Side-chain replacements in a nanobody directed at GroES

A phenylalanine in the N-terminal strand of the bacterial co-chaperonin GroES was the lone aromatic residue in a target site rich in valine, lysine and glutamate. Every structure and binding outcome described here came from prediction, and nothing was measured.

Target sequence: MSKRTFKPLSNRVIVKPKEEEKITASGIVLPGSSNEKPTLGEVVAVGPGKANDAGDVIKLSVNVGDVVLHSKYGGTEVEVDGETLVILSEDDVLAVQQS

Starting nanobody: EVQLVESGGGLVQPGGSLRLSCTTSTSLLGIDLLGWYRQAPGKQRELVASINSKGILNYADSMKGRFTISRDNARNTVFLEMNNLTTEDTAVYYCNADINNPLGELEIYWGQGTQVTVSS

Backbone model:
Amino acid sequence: MSKRTFKPLSNRVIVKPKEEEKITASGIVLPGSSNEKPTLGEVVAVGPGKANDAGDVIKLSVNVGDVVLHSKYGGTEVEVDGETLVILSEDDVLAVQQS
Amino acid sequence: EVQLVESGGGLVQPGGSLRLSCTTSTSLLGIDLLGWYRQAPGKQRELVASINSKGILNYADSMKGRFTISRDNARNTVFLEMNNLTTEDTAVYYCNADINNPLGELEIYWGQGTQVTVSS
């Protein structure tokens, strides 16, 4: 089968969407909020980092295998051979799940 | 290049069970995300289950409680146990592997698929 490869640039990460805990079955999700509903993603690739104003390349604080909480509006969703991926900037990553 | 070979598909009656296997040509310890997807005729390919290198599981909601993903690292094999099958589970089931290589590139591999048919 064909292989596709992607390298995230700068401070970007590629995540695979993780199924959220379902709150819609209980009716808890509140439509119409101005706040984004964060989503979970499993990190599958991490970019090399972004240079700061001094020219130092600052590596990302997330690692492949982490589950991250991220803002929905900041990512670019792509589908590759039936696999859904989201390309995020590190700024769109809100938290790393610790457990 | 990594090769993925699925097996265990076949014809089963409704309410029956099947266990799918996917043997990889490389160590599972080197694979960052393993998954099972399925595609029924006229439908898009959809996630069934995945397991990452840390053992974190991800199931599609419709499969929770009926399907179980697992792996045997010694045999380079990932499994999908499917229980209480219905005709709606009829599809080609695909093994998938995502690998972050040493160059920081995400490599995405697919198997050829194995047919599961649930019919009376």
């Amino acid at each position: 089968m064909s292989k596709r490869t992607f390298k995230p640039l700068s401070n970007r990460v590629i995540v695979k969407p993780k199924e959220e805990e379902k709150i819609t079955a209980s009716g808890i999700v509140l439509p119409g909020s101005s706040n984004e509903k964060p989503t979970l993603g499993e990190v599958v690739a991490v970019g090399p980092g972004k240079a700061n104003d001094a020219g130092d390349v600052i590596k990302l604080s997330v690692n492949v295998g982490d589950v991250v909480l991220h803002s929905k509006y900041g990512g670019t969703e792509v589908e590759v051979d039936g696999e859904t991926l989201v390309i995020l900037s590190e700024d769109d990553v809100l938290a790393v799940q610790q457990s | 290049e990594v090769q993925l070979v699925e097996s265990g598909g076949g014809l089963v009656q409704p309410g029956g069970s099947l266990r799918l296997s996917c043997t990889t040509s490389t160590s599972l310890l080197g694979i960052d995300l393993l998954g099972w997807y399925r595609q029924a005729p006229g439908k898009q390919r959809e996630l069934v289950a995945s397991i990452n290198s840390k053992g974190i599981l991800n199931y599609a909601d419709s499969m929770k409680g009926r399907f179980t993903i697992s792996r045997d690292n010694a045999r380079n094999t990932v499994f999908l146990e499917m229980n209480n099958l219905t005709t709606e589970d009829t599809a080609v089931y695909y093994c998938n592997a995502d690998i972050n290589n040493p160059l920081g590139e995400l490599e995405i591999y697919w198997g050829q698929g194995t047919q599961v048919t649930v019919s009376s």

Residues were numbered sequentially along each chain, not by an antibody scheme. In the starting design, the first running best, the binder's CDR3 ran alongside the target strand bearing Phe6, while CDR2 reached target Pro17, Lys18 and Glu19.

Trial 1. Changing binder Ile108 to Val in CDR3 weakened the modelled interaction. Valine kept the backbone hydrogen bond with target Arg4 but, being a carbon shorter, lost the packing against target Phe6 and Val80. Nonpolar reach appeared to matter here.

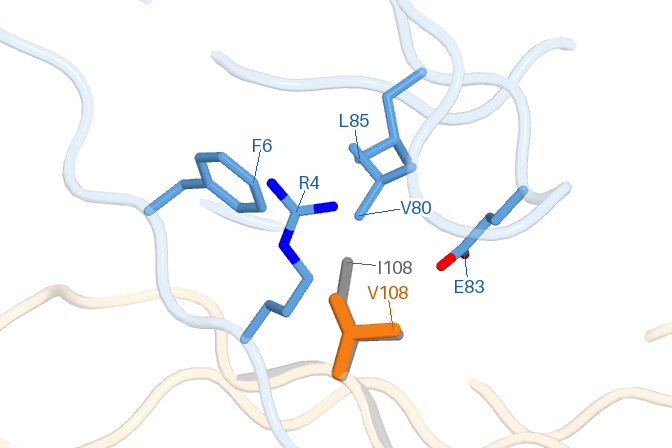
Binder Ile108 to Val near target Arg4, Phe6 and Val80, with the old side chain gray, the new one orange and target residues blue. Dashes in these pictures mark polar contacts in a single prediction; the text follows the consensus of the predictions, so the two can differ.

Trial 2. With binder Ile108 to Gln, the modelled interaction became far weaker. No reliable pose emerged, possibly because a polar amide was a poor partner for target Phe6 and Val80, against which isoleucine had rested.

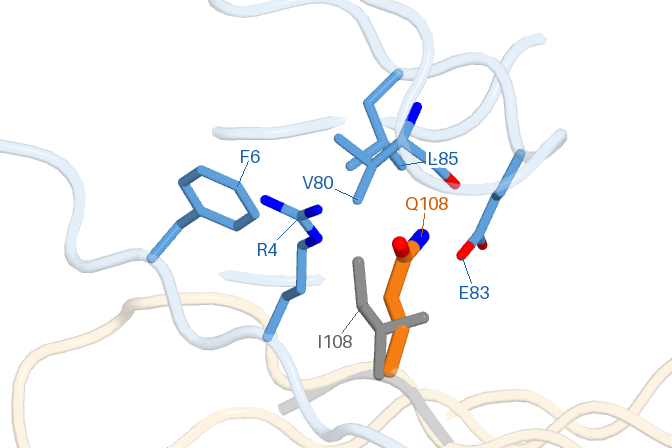
Binder Ile108 to Gln, overlaid on the earlier pose, with target Phe6 and Val80.

Trial 3. The CDR3 replacement Leu106 to Phe greatly weakened the modelled interaction. Leucine had paired its backbone with target Phe6 and fitted against target Ile14 and Val44. The variant could not be placed with confidence, suggesting that the ring was the wrong shape for this hydrophobic patch.

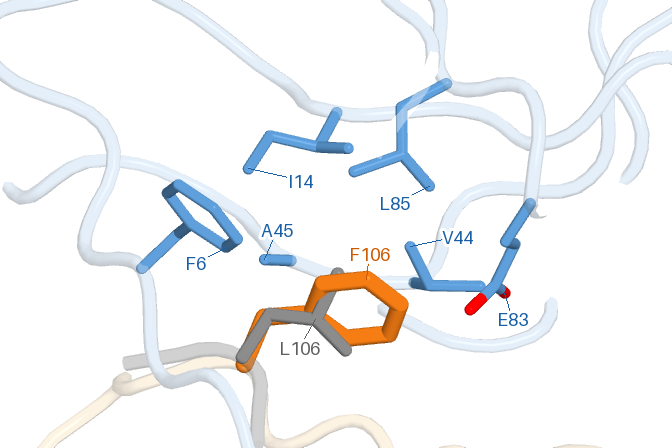
Binder Leu106 to Phe, with target Phe6, Ile14 and Val44.

Trial 4. Binder Gly104 to Ala, in CDR3, left the modelled interaction about the same. Both residues only grazed target Phe6, Lys7 and Pro8, and alanine also brushed target Val46. Glycine was retained.

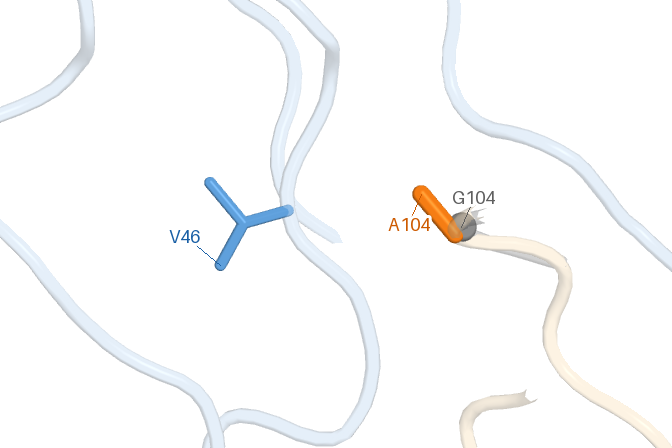
Binder Gly104 to Ala, with target Val46.

Trial 5. After binder Asp32 to Tyr in CDR1, the modelled interaction was weaker. Either residue lay against target Val64, but the surroundings shifted. Binder Asn52 moved its hydrogen bond from target Gly65 to Glu42, and binder Lys54 and Ile56 lost their packing on target Gly65 and Val67. The bulky ring may have unsettled CDR2, outweighing gains elsewhere.

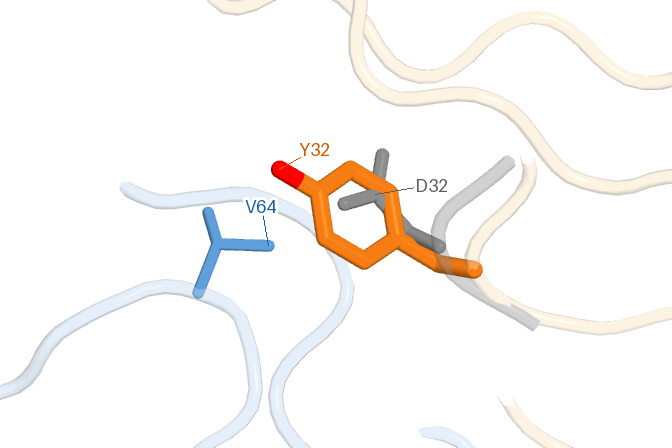
Binder Asp32 to Tyr, with target Val64.

Trial 6. The CDR2 replacement Tyr59 to Asp made little difference to the modelled interaction and was not kept. Although binder Asn100 gained a hydrogen bond to the backbone of target Val44, position 59 stayed peripheral, just skimming target Glu19.

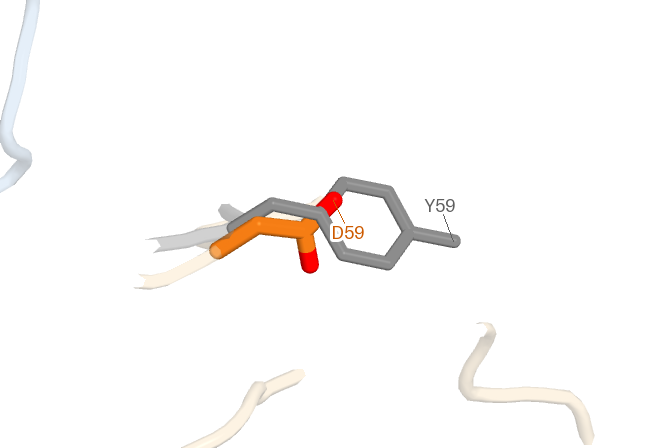
Binder Tyr59 to Asp, with no target residue near enough to draw.

Trial 7. Binder Ile108 to Asn made the modelled interaction much weaker. Isoleucine's packing on target Phe6 and Val80 gave way to an uncertain pose. Asparagine, both shorter and polar, probably combined the drawbacks of valine and glutamine.

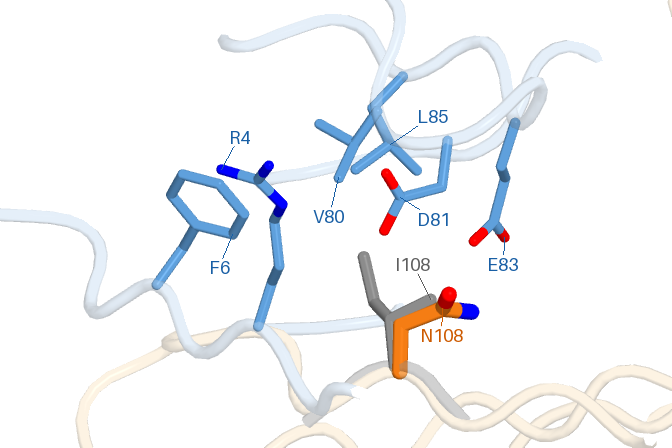
Binder Ile108 to Asn, overlaid on the earlier pose, with target Phe6 and Val80.

Trial 8. Changing binder Leu33 to Ile in CDR1 strengthened the modelled interaction. Isoleucine preserved the packing on target Lys16 and Val44 and added target Glu42. Binder Asn52 switched its hydrogen bond to that glutamate, while binder Lys54 and Asn100 bonded to the target backbone at Gly65 and Val44. Branching nearer the backbone may have seated the loops more snugly. This variant became the running best.

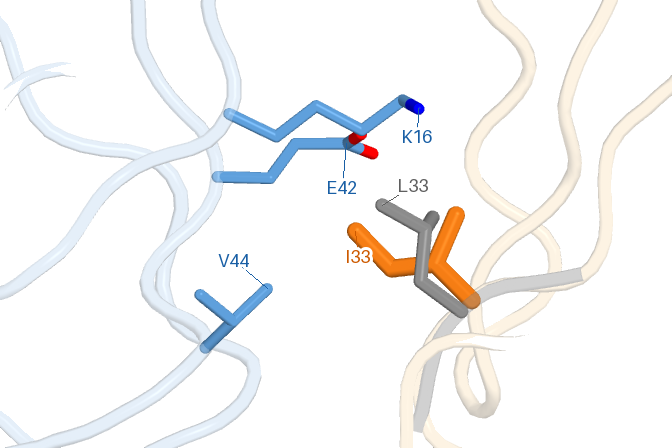
Binder Leu33 to Ile, with target Lys16, Glu42 and Val44.

Trial 9. The CDR3 replacement Asp98 to Tyr gave a weaker modelled interaction. Aspartate had sat near the like charge of target Glu83, whereas tyrosine hydrogen-bonded to it and packed against target Lys16, Val44 and Leu85. However, binder Ile33 lost its packing on target Lys16, as did binder Arg45 on target Gly82, so the ring may have displaced useful contacts.

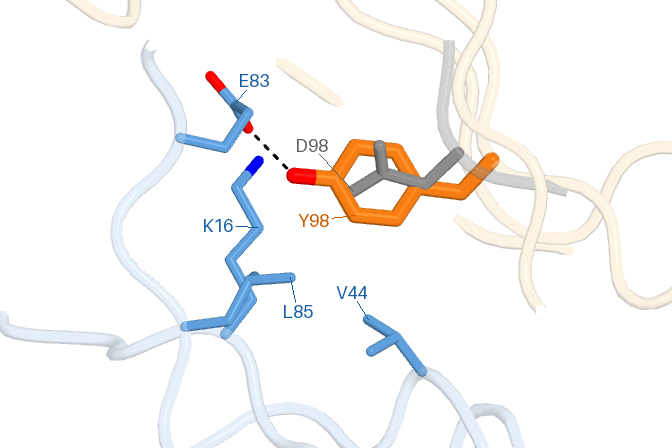
Binder Asp98 to Tyr, with target Lys16, Val44, Glu83 and Leu85.

Trial 10. With binder Glu105 to Trp in CDR3, the modelled interaction grew stronger. Glutamate had leaned on target Lys7, and the broad indole covered target Thr5 as well. Binder Glu1 gained a salt bridge with target Lys3, and binder Gln3 met target Met1. These gains apparently outweighed the loss of binder Leu103's hydrogen bond to target Lys7 and of binder Ile108's packing on target Val80. Trp105 was carried forward.

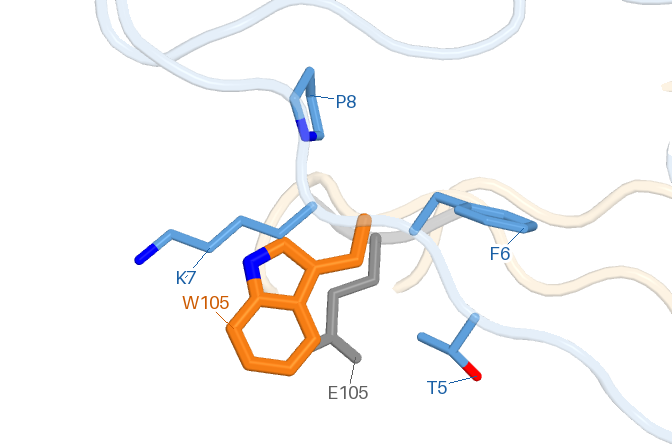
Binder Glu105 to Trp, with target Thr5 and Lys7.

Trial 11. Binder Ile33 to Asp sharply weakened the modelled interaction. Aspartate formed a salt bridge with target Lys16, but gave up target Val44 and brought a negative charge close to target Glu42. Repulsion and lost hydrophobic contact likely cost more than the ion pair returned.

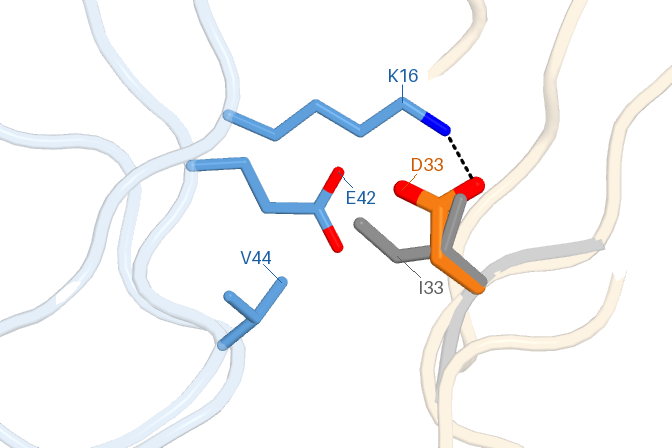
Binder Ile33 to Asp, with target Lys16, Glu42 and Val44.

Trial 12. After binder Leu106 to Val, the modelled interaction was far weaker. Leucine had by then reached target Leu85 as well as Ile14 and Val44, whereas valine yielded no dependable pose. Together with the phenylalanine result, this pointed to a need for leucine's size and shape.

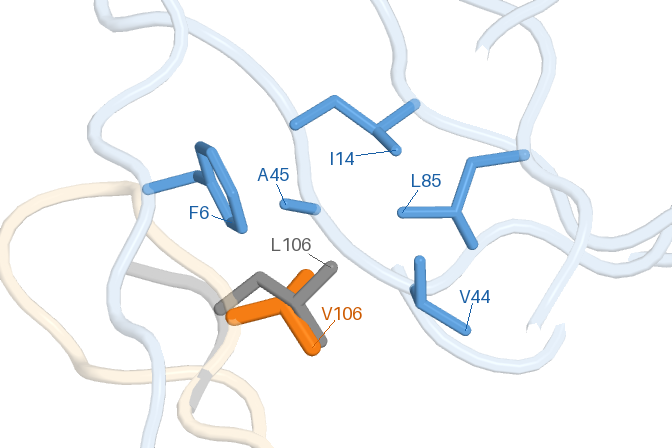
Binder Leu106 to Val, overlaid on the earlier pose, with target Ile14, Val44 and Leu85.

Trial 13. Changing binder Ile108 to Lys left the modelled interaction much weaker. Isoleucine had packed on target Phe6 and Glu83, and the variant had no trustworthy placement. Even with a glutamate nearby, this position seemed to require a nonpolar side chain.

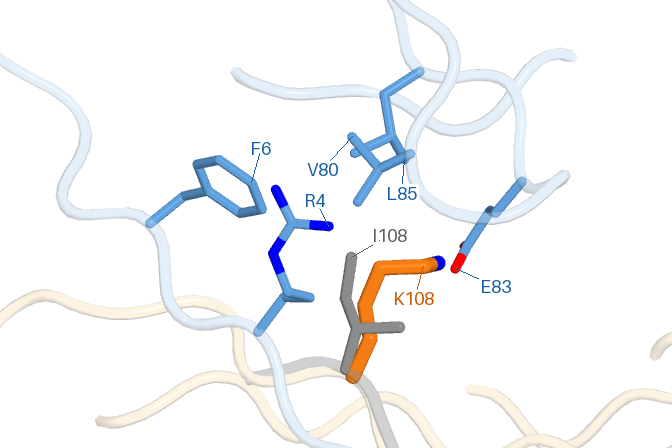
Binder Ile108 to Lys, overlaid on the earlier pose, with target Phe6 and Glu83.

Trial 14. The CDR2 replacement Asn58 to Asp gave a stronger modelled interaction. Aspartate lost the hydrogen bond to the target backbone at Pro17 but kept that at Glu19, along with packing on target Lys18. Both it and binder Leu47 now packed against target Glu19. Attraction to the lysine may have helped, although no salt bridge appeared. Asp58 joined the running best.

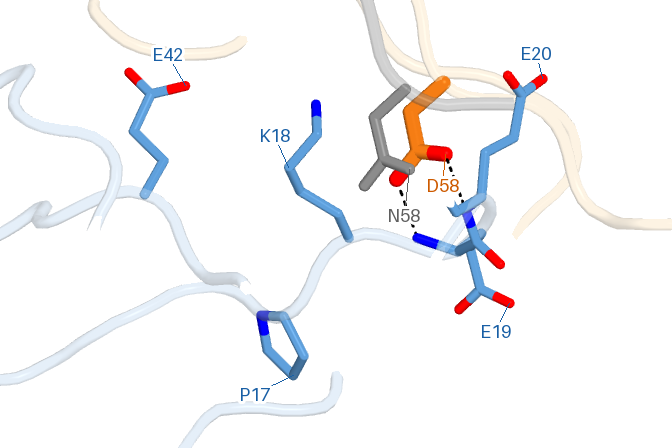
Binder Asn58 to Asp, with target Pro17, Lys18 and Glu19.

Trial 15. Binder Tyr109 to Phe, in CDR3, greatly weakened the modelled interaction. Tyrosine had lain against target Lys3, and removing only its hydroxyl left the pose uncertain. The contacts did not explain so large an effect.

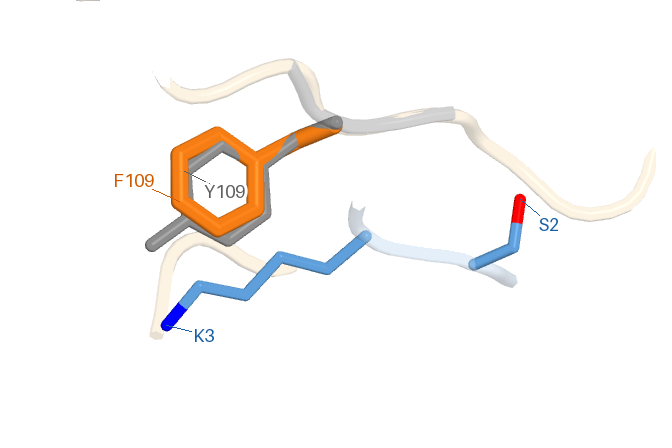
Binder Tyr109 to Phe, overlaid on the earlier pose, with target Ser2 and Lys3.

Trial 16. With binder Asp58 to Phe, the modelled interaction became far weaker. The ring still touched target Lys18, but the hydrogen bond and packing at target Glu19 disappeared, including the contact from binder Leu47. This stretch of target backbone seemed to prefer a small polar partner.

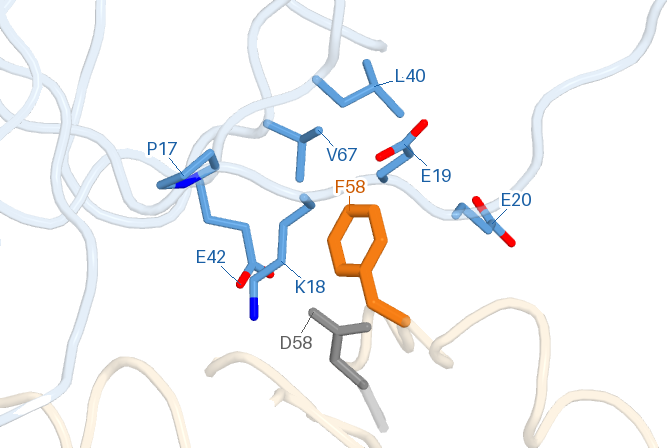
Binder Asp58 to Phe, with target Lys18 and Glu19.

Trial 17. Changing binder Asp98 to Phe weakened the modelled interaction. It removed the like charge near target Glu83 and added packing there and on target Lys16 and Val44. Binder Gln3, Tyr37 and Asn52 lost packing elsewhere, again suggesting that a ring here disturbed the wider fit.

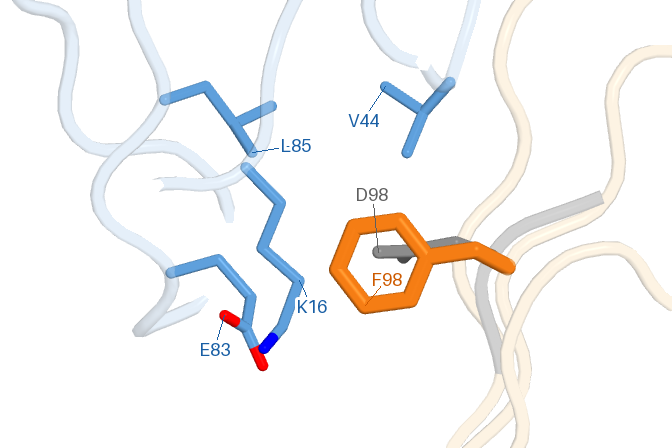
Binder Asp98 to Phe, with target Lys16, Val44 and Glu83.

Trial 18. The CDR3 replacement Asn100 to Val made the modelled interaction much weaker. Valine kept contact with target Val64 and packed on target Val44, but could not reproduce asparagine's hydrogen bond to the Val44 backbone. With no other contacts changed, that loss was the likeliest cause.

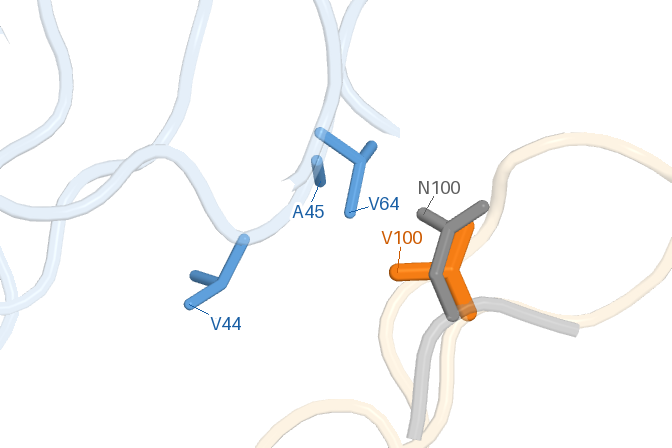
Binder Asn100 to Val, with target Val44 and Val64.

Trial 19. After binder Tyr109 to Asp, the modelled interaction was far weaker. A carboxylate might have paired with target Lys3, where tyrosine had packed, but no credible pose resulted. As phenylalanine had also failed, the whole phenol group appeared to matter.

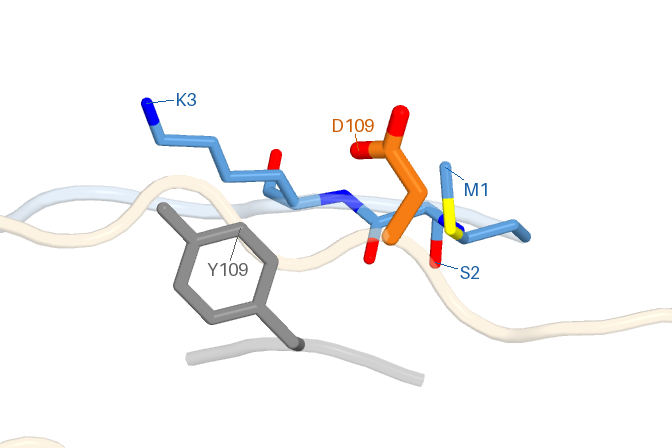
Binder Tyr109 to Asp, overlaid on the earlier pose, with target Met1, Ser2 and Lys3.

The overall best design came from trial 14 and combined Leu33 to Ile, Glu105 to Trp and Asn58 to Asp. Its modelled interaction was far stronger than that of the starting design, and its interface was predicted with confidence.

Final nanobody: EVQLVESGGGLVQPGGSLRLSCTTSTSLLGIDILGWYRQAPGKQRELVASINSKGILDYADSMKGRFTISRDNARNTVFLEMNNLTTEDTAVYYCNADINNPLGWLEIYWGQGTQVTVSS

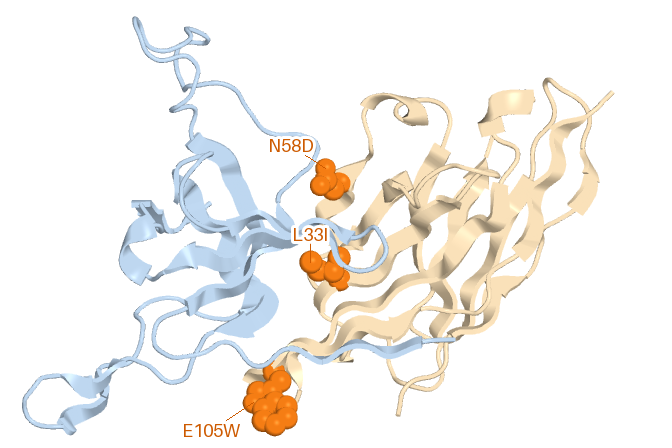
The final complex, with the target pale blue, the binder pale orange and side chains that differ from the start as orange spheres.

The predictions favored a binder whose CDR3 paired backbone to backbone with the target's N-terminal strand. Along that pairing they preferred Leu106 against target Ile14 and Val44, Ile108 against target Phe6, Tyr109 against target Lys3, and a broad Trp105 over target Thr5 and Lys7. Elsewhere they favored a branched, nonpolar Ile33 on target Val44, and small polar side chains, Asp58 and Asn100, bonding to the target backbone. They disfavored resizing binder position 106, shorter or polar residues at 108, phenylalanine or aspartate at 109, a negative charge at 33, loss of the amide at 100, and aromatic rings at 32, 58 or 98, even where a ring added local contacts.